# Designing a minibinder against DotD

The target was DotD, a type IV secretion protein from Pseudomonadota. Its site spanned a long helix and a neighboring surface formed by a shorter helix and a strand.

Target sequence: MIWKIRRAWVVLAVFLGGCSSLRPGDDVTPDVYANRLMADKMAVAADAQRQYAALVAEGKARVERKQEMLELDLINVDYIGLPQELLQTLAYRYGYRYVEVGQPTQLRAINIKMTSVTPTDVLRSIGQQIDRQADVVLSMPARTIRLTYKTPVPAGGKKRG

Starting binder, 63 residues with three helices: SEARIIKAAIYIFKNFNIPFEDALQALEDAVDNADDDDEAIDSVIERVEKEDKKHQKILKHIQ

The predicted pose of the binder on its target:
């Protein structure tokens, strides 16, 4: 009646065993064995590729979530120390690149005590505290926090040496 | 030794803030430049752990 699909399966079986070797087809022919072995190896390879792709995708999603939080996160900061260490750690936390440009100079220690602020507010505060020595630039499109050292102001602003 | 590199890359990816591809590349580069694969892999892991501890110390000041 509606078992025409089963007739199609019978046609497939006949098609595969269409040479009277169906009887010897109880025996696994070299081609059938090779095809089965190939299918098993392909299944293992496909599963491994799927696991690899999932790891890559998870990593990208994690980094993207961290980067999005730079504008949205509300944090409390209580830090006294070198500006470079805090900048590097903020970049680490939010999946940003940290880049230094120019001739390194000894920066003054910073004192940050802020509550319920965004990471952008903290970066701005760091930049204000070291403004005479370096600039802090946040590029959200480039996912980069850049520290650019300024040329030192000559000491002769007053007394000469 | 390929399996050890992949296992180390998964470990670094899952336990630290380093994408799998970057961990894998760093491990492959280290192994290519070293005489002992296992020592090279361990050295990369130790470096990653040390950098993470440095950041974690400062992250205690960010809540």
């Amino acid at each position: 009646m509606i078992w025409k699909i089963r007739r199609a399966w019978v046609v497939l079986a006949v098609f595969l065993g269409g040479c009277s070797s169906l009887r010897p087809g109880d025996d696994v022919t070299p081609d059938v064995y090779a095809n089965r072995l190939m299918a098993d190896k392909m299944a293992v390879a496909a599963d491994a590729q799927r696991q690899y792709a999932a790891l890559v995708a998870e990593g990208k999603a994690r980094v993207e979530r961290k980067q999005e939080m730079l504008e949205l996160d509300l944090i409390n900061v209580d830090y006294i120390g070198l500006p470079q260490e805090l900048l590097q750690t903020l970049a680490y936390r939010y999946g940003y690149r940290y880049v230094e440009v120019g001739q390194p100079t000894q920066l003054r220690a910073i004192n940050i005590k802020m509550t319920s602020v965004t990471p952008t507010d903290v970066l701005r505060s760091i930049g204000q505290q070291i403004d005479r020595q370096a600039d802090v630039v946040l590029s959200m499109p480039a996912r980069t926090i850049r520290l650019t050292y300024k040329t030192p102001v000559p000491a002769g602003g007053k007394k000469r040496g | 030794s390929e399996a050890r590199i992949i296992k180390a890359a998964i470990y670094i990816f899952k336990n630290f803030n380093i994408p799998f591809e970057d961990a894998l590349q760093a491990l492959e580069d280290a192994v290519d430049n070293a005489d002992d694969d296992d020592e090279a892999i361990d050295s990369v892991i130790e470096r990653v752990e040390k950098e993470d501890k440095k950041h974690q110390k400062i992250l205690k000041h960010i809540q």

All structures and binding effects were computed, and none was tested experimentally.

Initially, binder F13 and F20 lay along the target's long helix near L55. Binder H55, I58 and L59 met the shorter helix around target T89, while the binder's tail paired with the strand at target N76 and D78.

## 1. F20L+Q56L

With F20L+Q56L, the binder was predicted to bind DotD less readily than the starting design. F20, in binder helix 2, had rested against target Y52 and L55, whereas leucine reached only Y52. Binder Q56 had merely grazed target Y92, and its replacement made no steady contact. Losing the broad aromatic ring was the likelier cause, though the mutations were not separated.

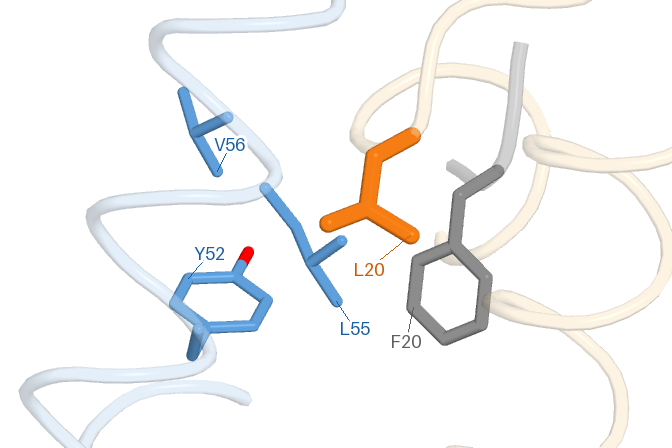
F20L beside target Y52, L55 and V56, with the old side chain gray, the new one orange and target residues blue. The close-ups each come from a single predicted structure, whose polar contacts are dashed; the description keeps to bonds found in a majority of the models.

## 2. H55N+Q56V+I62G

For H55N+Q56V+I62G, the computed verdict was a greatly impaired binder relative to the start. No reliable bound arrangement emerged. Binder H55 had hydrogen-bonded to target T89 and touched Q88 and Y92, while binder I62 had nestled among target I75, V77, L86 and L90. Glycine has no side chain to cover that hydrophobic patch, which plausibly contributed alongside the loss of histidine.

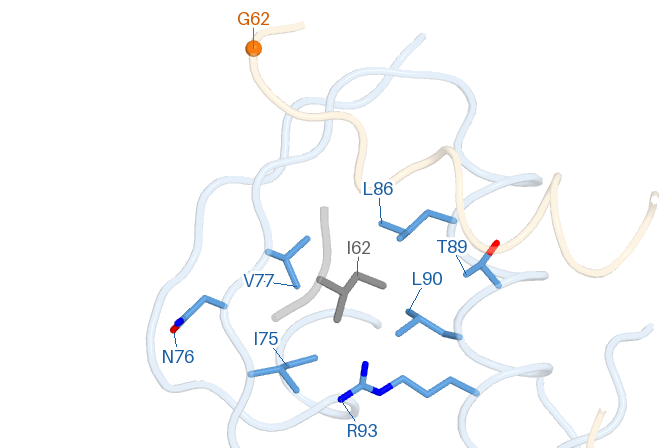
I62G laid onto the earlier pose, with target I75, V77, L86 and L90.

## 3. F13Y+P19I+I58Q

The expected effect of F13Y+P19I+I58Q was much weaker binding than at the start, and the variant could not be placed with confidence. Previously, binder F13 had covered target L55, E58, G59 and R62, binder P19 had touched target V63, and binder I58 had sat among target Y79, E85, L86 and T89. Added polarity at 13 or 58 may have suited these packed positions poorly.

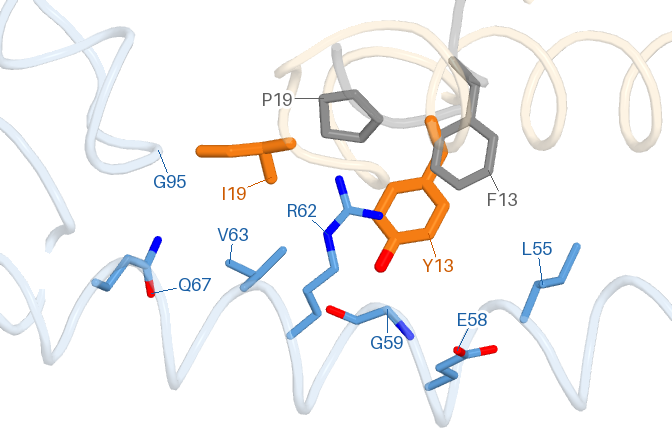
F13Y+P19I near target L55, E58, G59, R62 and V63.

## 4. I18L+P19S+L59M

Following I18L+P19S+L59M, the complex was predicted to be more stable, and this variant became the running best. In the binder's loop, L18 gained a backbone hydrogen bond to target R62, while S19 gave up proline's contact with target V63. Removing the rigid proline may have let the loop settle differently.

Binder M59 lay against target T89 and R93, as leucine had. Elsewhere, binder I62 gained contact with target R93, and binder N17 lost its packing against target K66. No mutation could be credited alone.

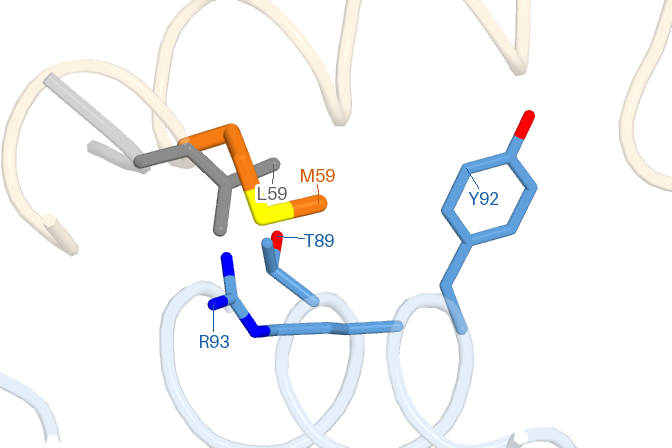
L59M beside target T89, Y92 and R93.

## 5. Q25E+H61N

Q25E+H61N left the modeled interaction essentially undisturbed and was not carried forward. Binder position 25 had no steady target contact in either form. At the end of binder helix 3, N61 kept the main-chain pairing with target D78 and still leaned on D78 and Y79. Histidine's additional hydrogen bond to the D78 backbone disappeared, suggesting that it was dispensable.

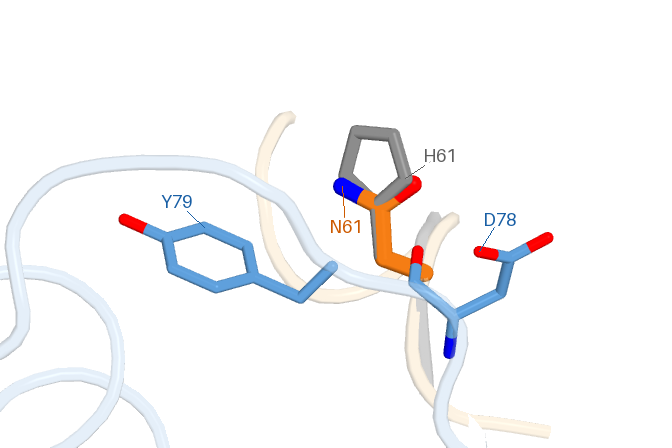
H61N beside target D78 and Y79.

## 6. F20Q+L24A+K54R

The set F20Q+L24A+K54R was predicted to underperform the running best. Binder positions 20 and 24 both left target Y52, with Q20 meeting target V56 instead. The binder shifted, and its F13 lost packing against target L55, E58 and R62. Binder R54 gained a salt bridge to target E85 and a hydrogen bond to Q88, but these apparently could not offset the lost hydrophobic contact.

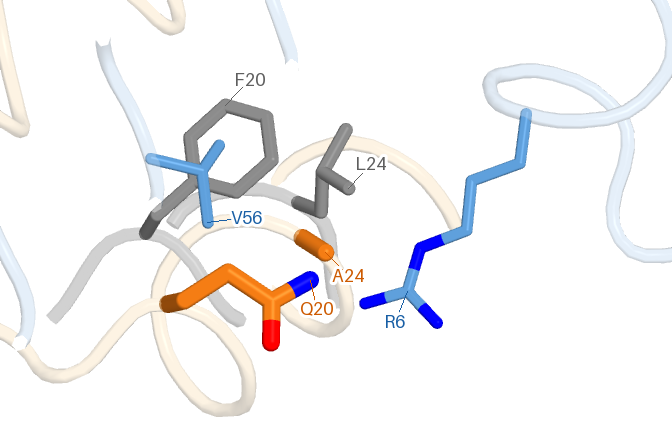
F20Q+L24A with target R6 and V56, the old binder laid onto the new pose.

## 7. F20D+L24K

Carrying F20D+L24K, the binder was expected to bind far less readily than the running best. Both positions had packed against target Y52. Now binder D20 only brushed target K60, and binder K24 had no steady partner. The pose moved, again stripping packing from binder F13. Charged groups are costly to remove from water, so they probably made poor partners for this largely nonpolar surface.

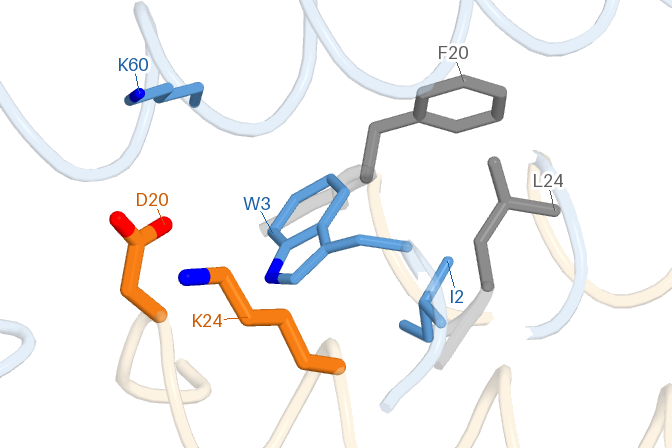
F20D+L24K with target I2, W3 and K60, the old binder laid onto the new pose.

## 8. F16Y+L24I

The F16Y+L24I variant was computed to be an improved binder and became the running best. Binder Y16 retained the backbone hydrogen bond to target R62, with no new contact evident for its hydroxyl. Binder I24 touched target Y52 more lightly than leucine had, and binder S19 came to rest against target G59. These small changes did not clearly explain the gain.

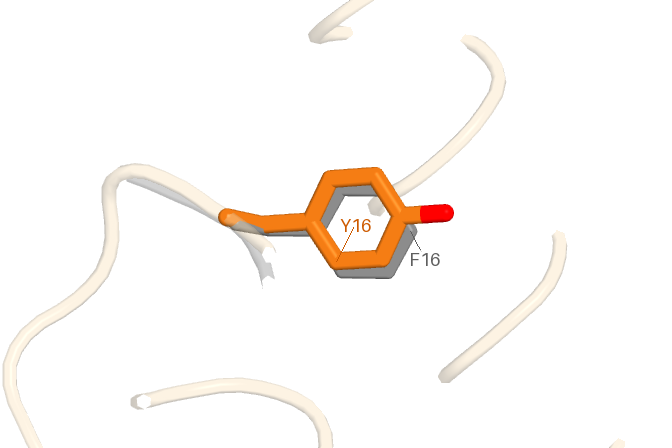
F16Y, with no target residue close enough to be drawn.

## 9. E21Y+H55L+H61L

The predicted effect of E21Y+H55L+H61L was far weaker binding than for the running best, with no dependable pose. Binder E21 had only skimmed target V56, but binder H55 and H61 had hydrogen-bonded to target T89 and D78, respectively. Leucine's side chain cannot form such bonds. Since position 61 had tolerated asparagine, suspicion fell on losing H55, although leucine might also have fitted poorly at 61.

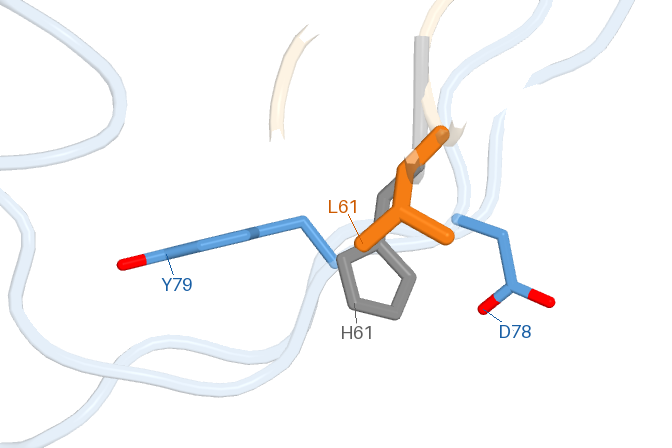
H61L beside target D78 and Y79.

## 10. I5L+F13L

After I5L+F13L, the modeled complex was much less stable than that of the running best. Binder L13 kept contact with target G59 and the backbone hydrogen bond to R62, but no longer packed against L55, E58 or R62. Binder L5 made only a glancing contact. The pose shifted, and binder F20 also left target L55. Leucine probably covered too little of the helix while offering nothing in exchange.

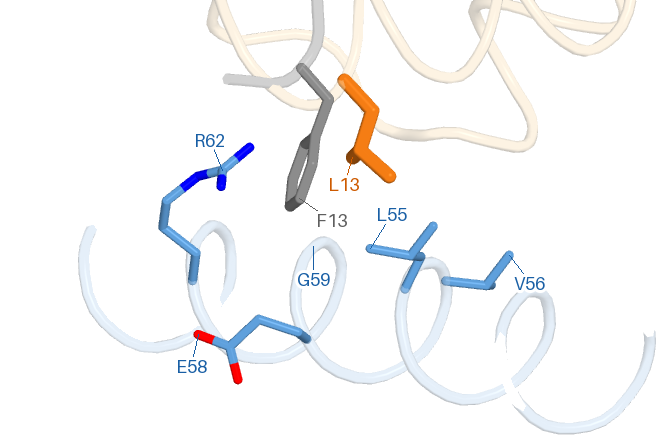
F13L beside target L55, V56, E58, G59 and R62.

## 11. E28R+D32E

With E28R+D32E, the predicted interaction was about as strong as before, and the running best stayed. Binder position 28 traded a faint contact with target W3 for one with Y52, while binder position 32 remained unengaged. Binder S19 lost its contact with target G59. This part of helix 2 seemed peripheral enough to tolerate even a charge reversal.

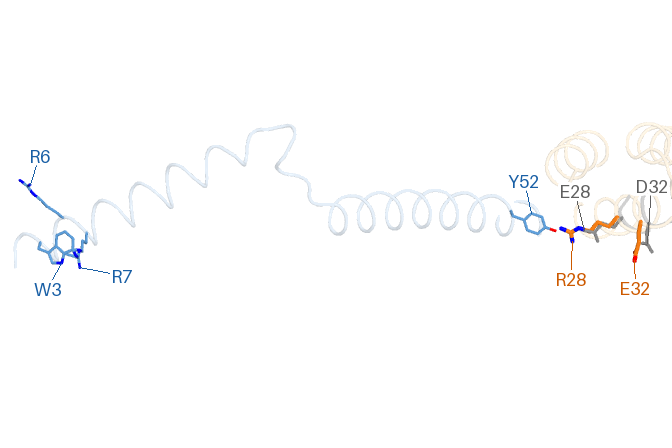
E28R+D32E with target W3, R6, R7 and Y52.

## 12. H61L+I62E

Against the running best, H61L+I62E fell far short in predicted binding. Binder I62 had contacted target I75, V77, L86, L90 and R93, but glutamate only grazed N76 and D78. Binder L61 and Q63 lost their main-chain pairing with the target strand, and the pose shifted. A charge at the hydrophobic patch probably dislodged the tail, although H61L may have shared the blame.

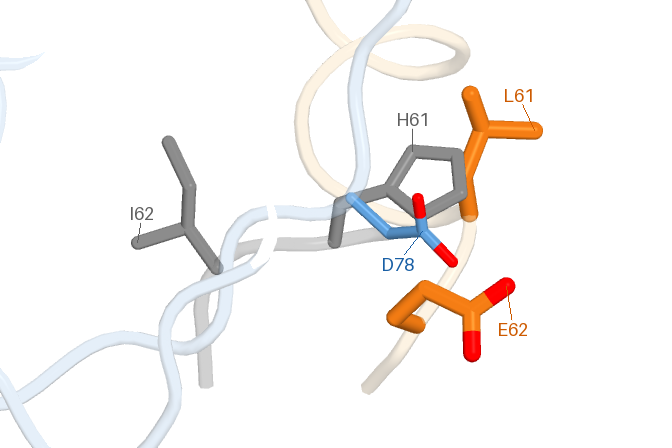
H61L+I62E with target D78, the old binder laid onto the new pose.

## 13. F13H+N17T+F20Q

Given F13H+N17T+F20Q, the binder was predicted to engage DotD much less readily than the running best. In a shifted pose, binder H13 packed only against target G59, and binder Q20 scarcely reached target L55. Binder T17 touched target K66 and Y92 but lacked asparagine's hydrogen bonds to them. Packing and polar contacts were lost together, so their costs could not be separated.

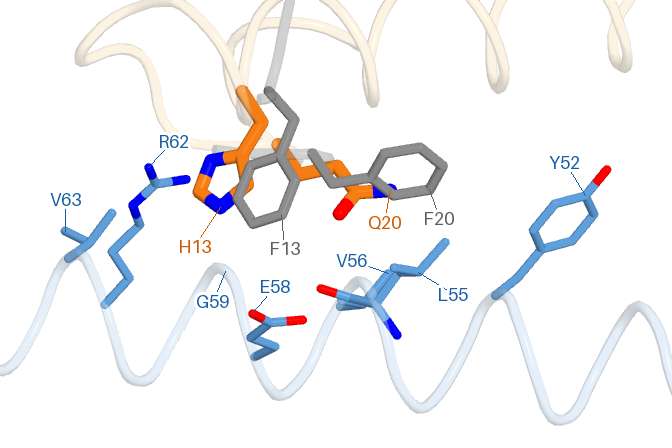
F13H+F20Q near target Y52, L55, V56, G59 and R62.

## 14. E2D+F13D

For E2D+F13D, the computed verdict was a roughly equivalent binder, and the running best was retained. Binder D2 lost glutamate's salt bridge to target R6. Binder D13 gave up the ring's packing but formed a salt bridge with target R62, which no longer bonded to the backbone of binder Y16 or L18. The new charge pair plausibly compensated, an option that leucine and a largely neutral histidine had not offered.

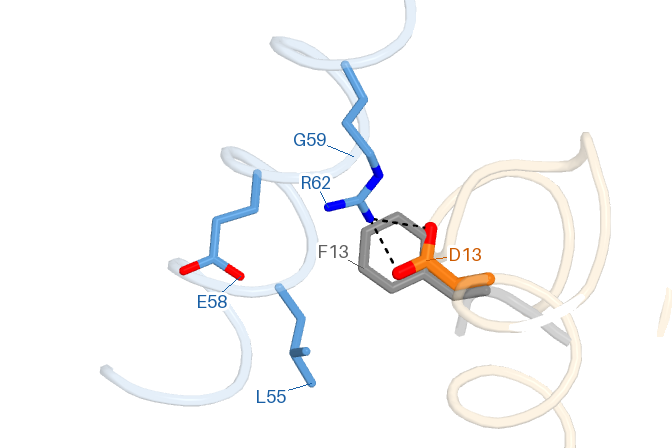
F13D beside target L55, E58, G59 and R62.

## 15. F13R+N17S+H55K

F13R+N17S+H55K was expected to make binding far weaker than for the running best, and it yielded no trustworthy pose. Arginine at binder position 13 could have repelled target R62. The other mutations replaced binder N17, which had hydrogen-bonded to target K66 and Y92, and binder H55, which had bonded to target T89. Any of these could have mattered.

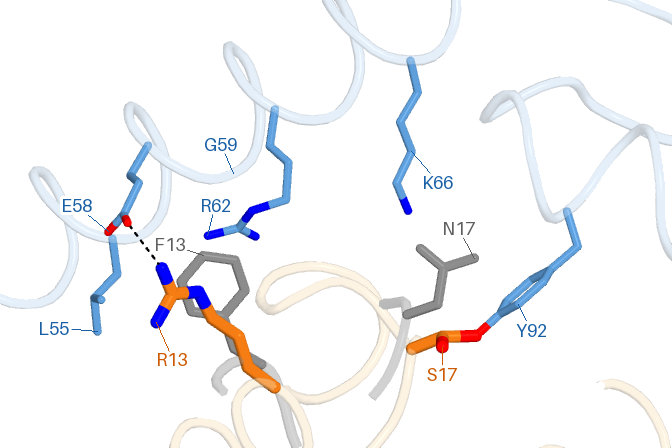
F13R+N17S near target L55, R62, K66 and Y92.

## 16. E2M+I24L

Following E2M+I24L, the complex was computed to be less stable than that of the running best. Binder M2 lost the salt bridge to target R6, while binder L24 regained packing against target Y52. The salt bridge may have mattered, but variant 14 had lost it without a net penalty. Alternatively, isoleucine may have suited position 24 better despite its lighter contact, consistent with variant 8.

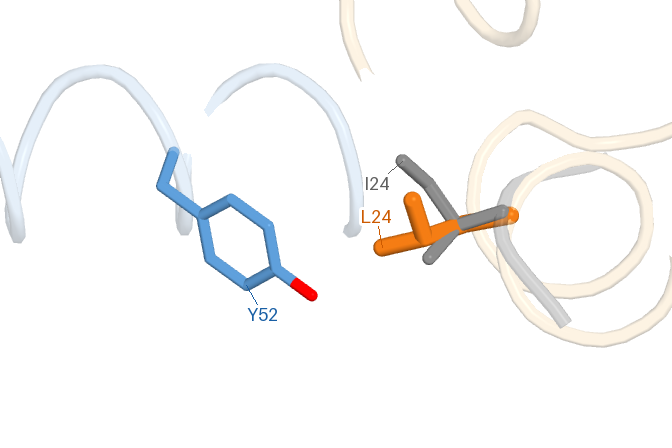
I24L beside target Y52.

## 17. S1N+E21D+D52L

Owing to S1N+E21D+D52L, the predicted interaction was severely undermined relative to the running best. Binder N1 and D21 made no steady contacts, and binder L52 lay against target Y92 where aspartate had hydrogen-bonded to it. The pose moved, and binder F13 lost packing against target E58 and R62. The D52 bond may have helped orient the binder, though it was never tested alone.

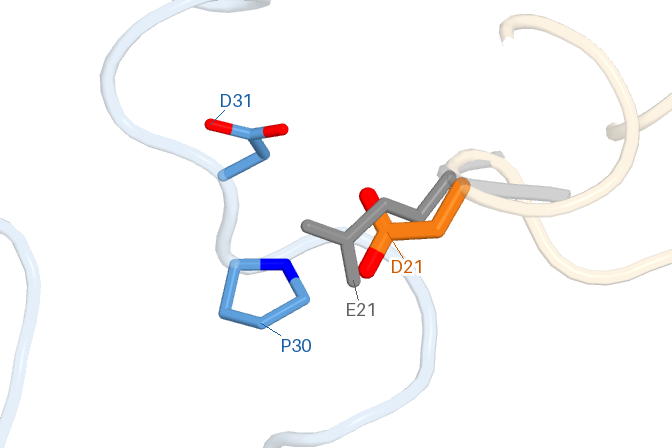
E21D with target P30 and D31, the old binder laid onto the new pose.

## What the predictions favored

The overall best was variant 8, carrying F16Y+I18L+P19S+L24I+L59M. It had a confidently modeled interface and was predicted to bind far better than the start.

Final sequence: SEARIIKAAIYIFKNYNLSFEDAIQALEDAVDNADDDDEAIDSVIERVEKEDKKHQKIMKHIQ

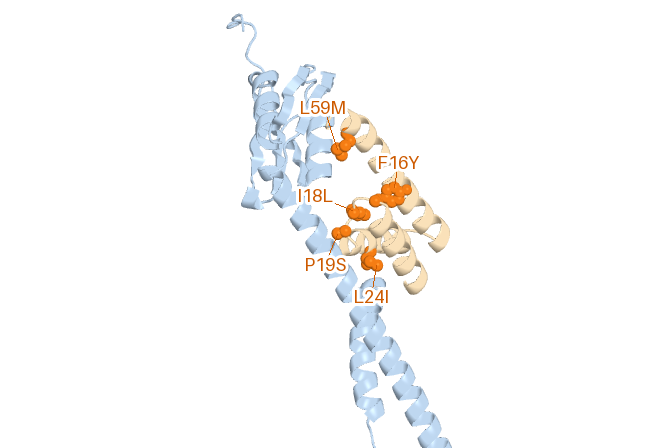
The final complex, with the target pale blue, the binder pale orange and side chains that differ from the start as orange spheres.

Along the target's long helix, the predictions favored phenylalanine at binder position 20, over target Y52, L55 and V56, with isoleucine nearby at binder position 24. Binder position 13 did best with phenylalanine for packing or aspartate for pairing with target R62. The favored binder loop offered its backbone to target R62, and its N17 hydrogen-bonded to target K66 and Y92.

At the shorter helix and strand, the favored design had polar residues at binder D52 and H55, bonding to target Y92 and T89. Hydrophobic binder I58, M59 and I62 covered the adjoining surface, and the backbone at binder positions 61 and 63 paired with target D78 and N76.

The predictions disfavored smaller or polar residues at binder position 20, glycine or glutamate at 62, and leucine at 52 or 61. Variants replacing binder N17, H55 or I58, or putting tyrosine, leucine, histidine or arginine at 13, also fared poorly. Because every variant combined mutations, each of these preferences remained an inference.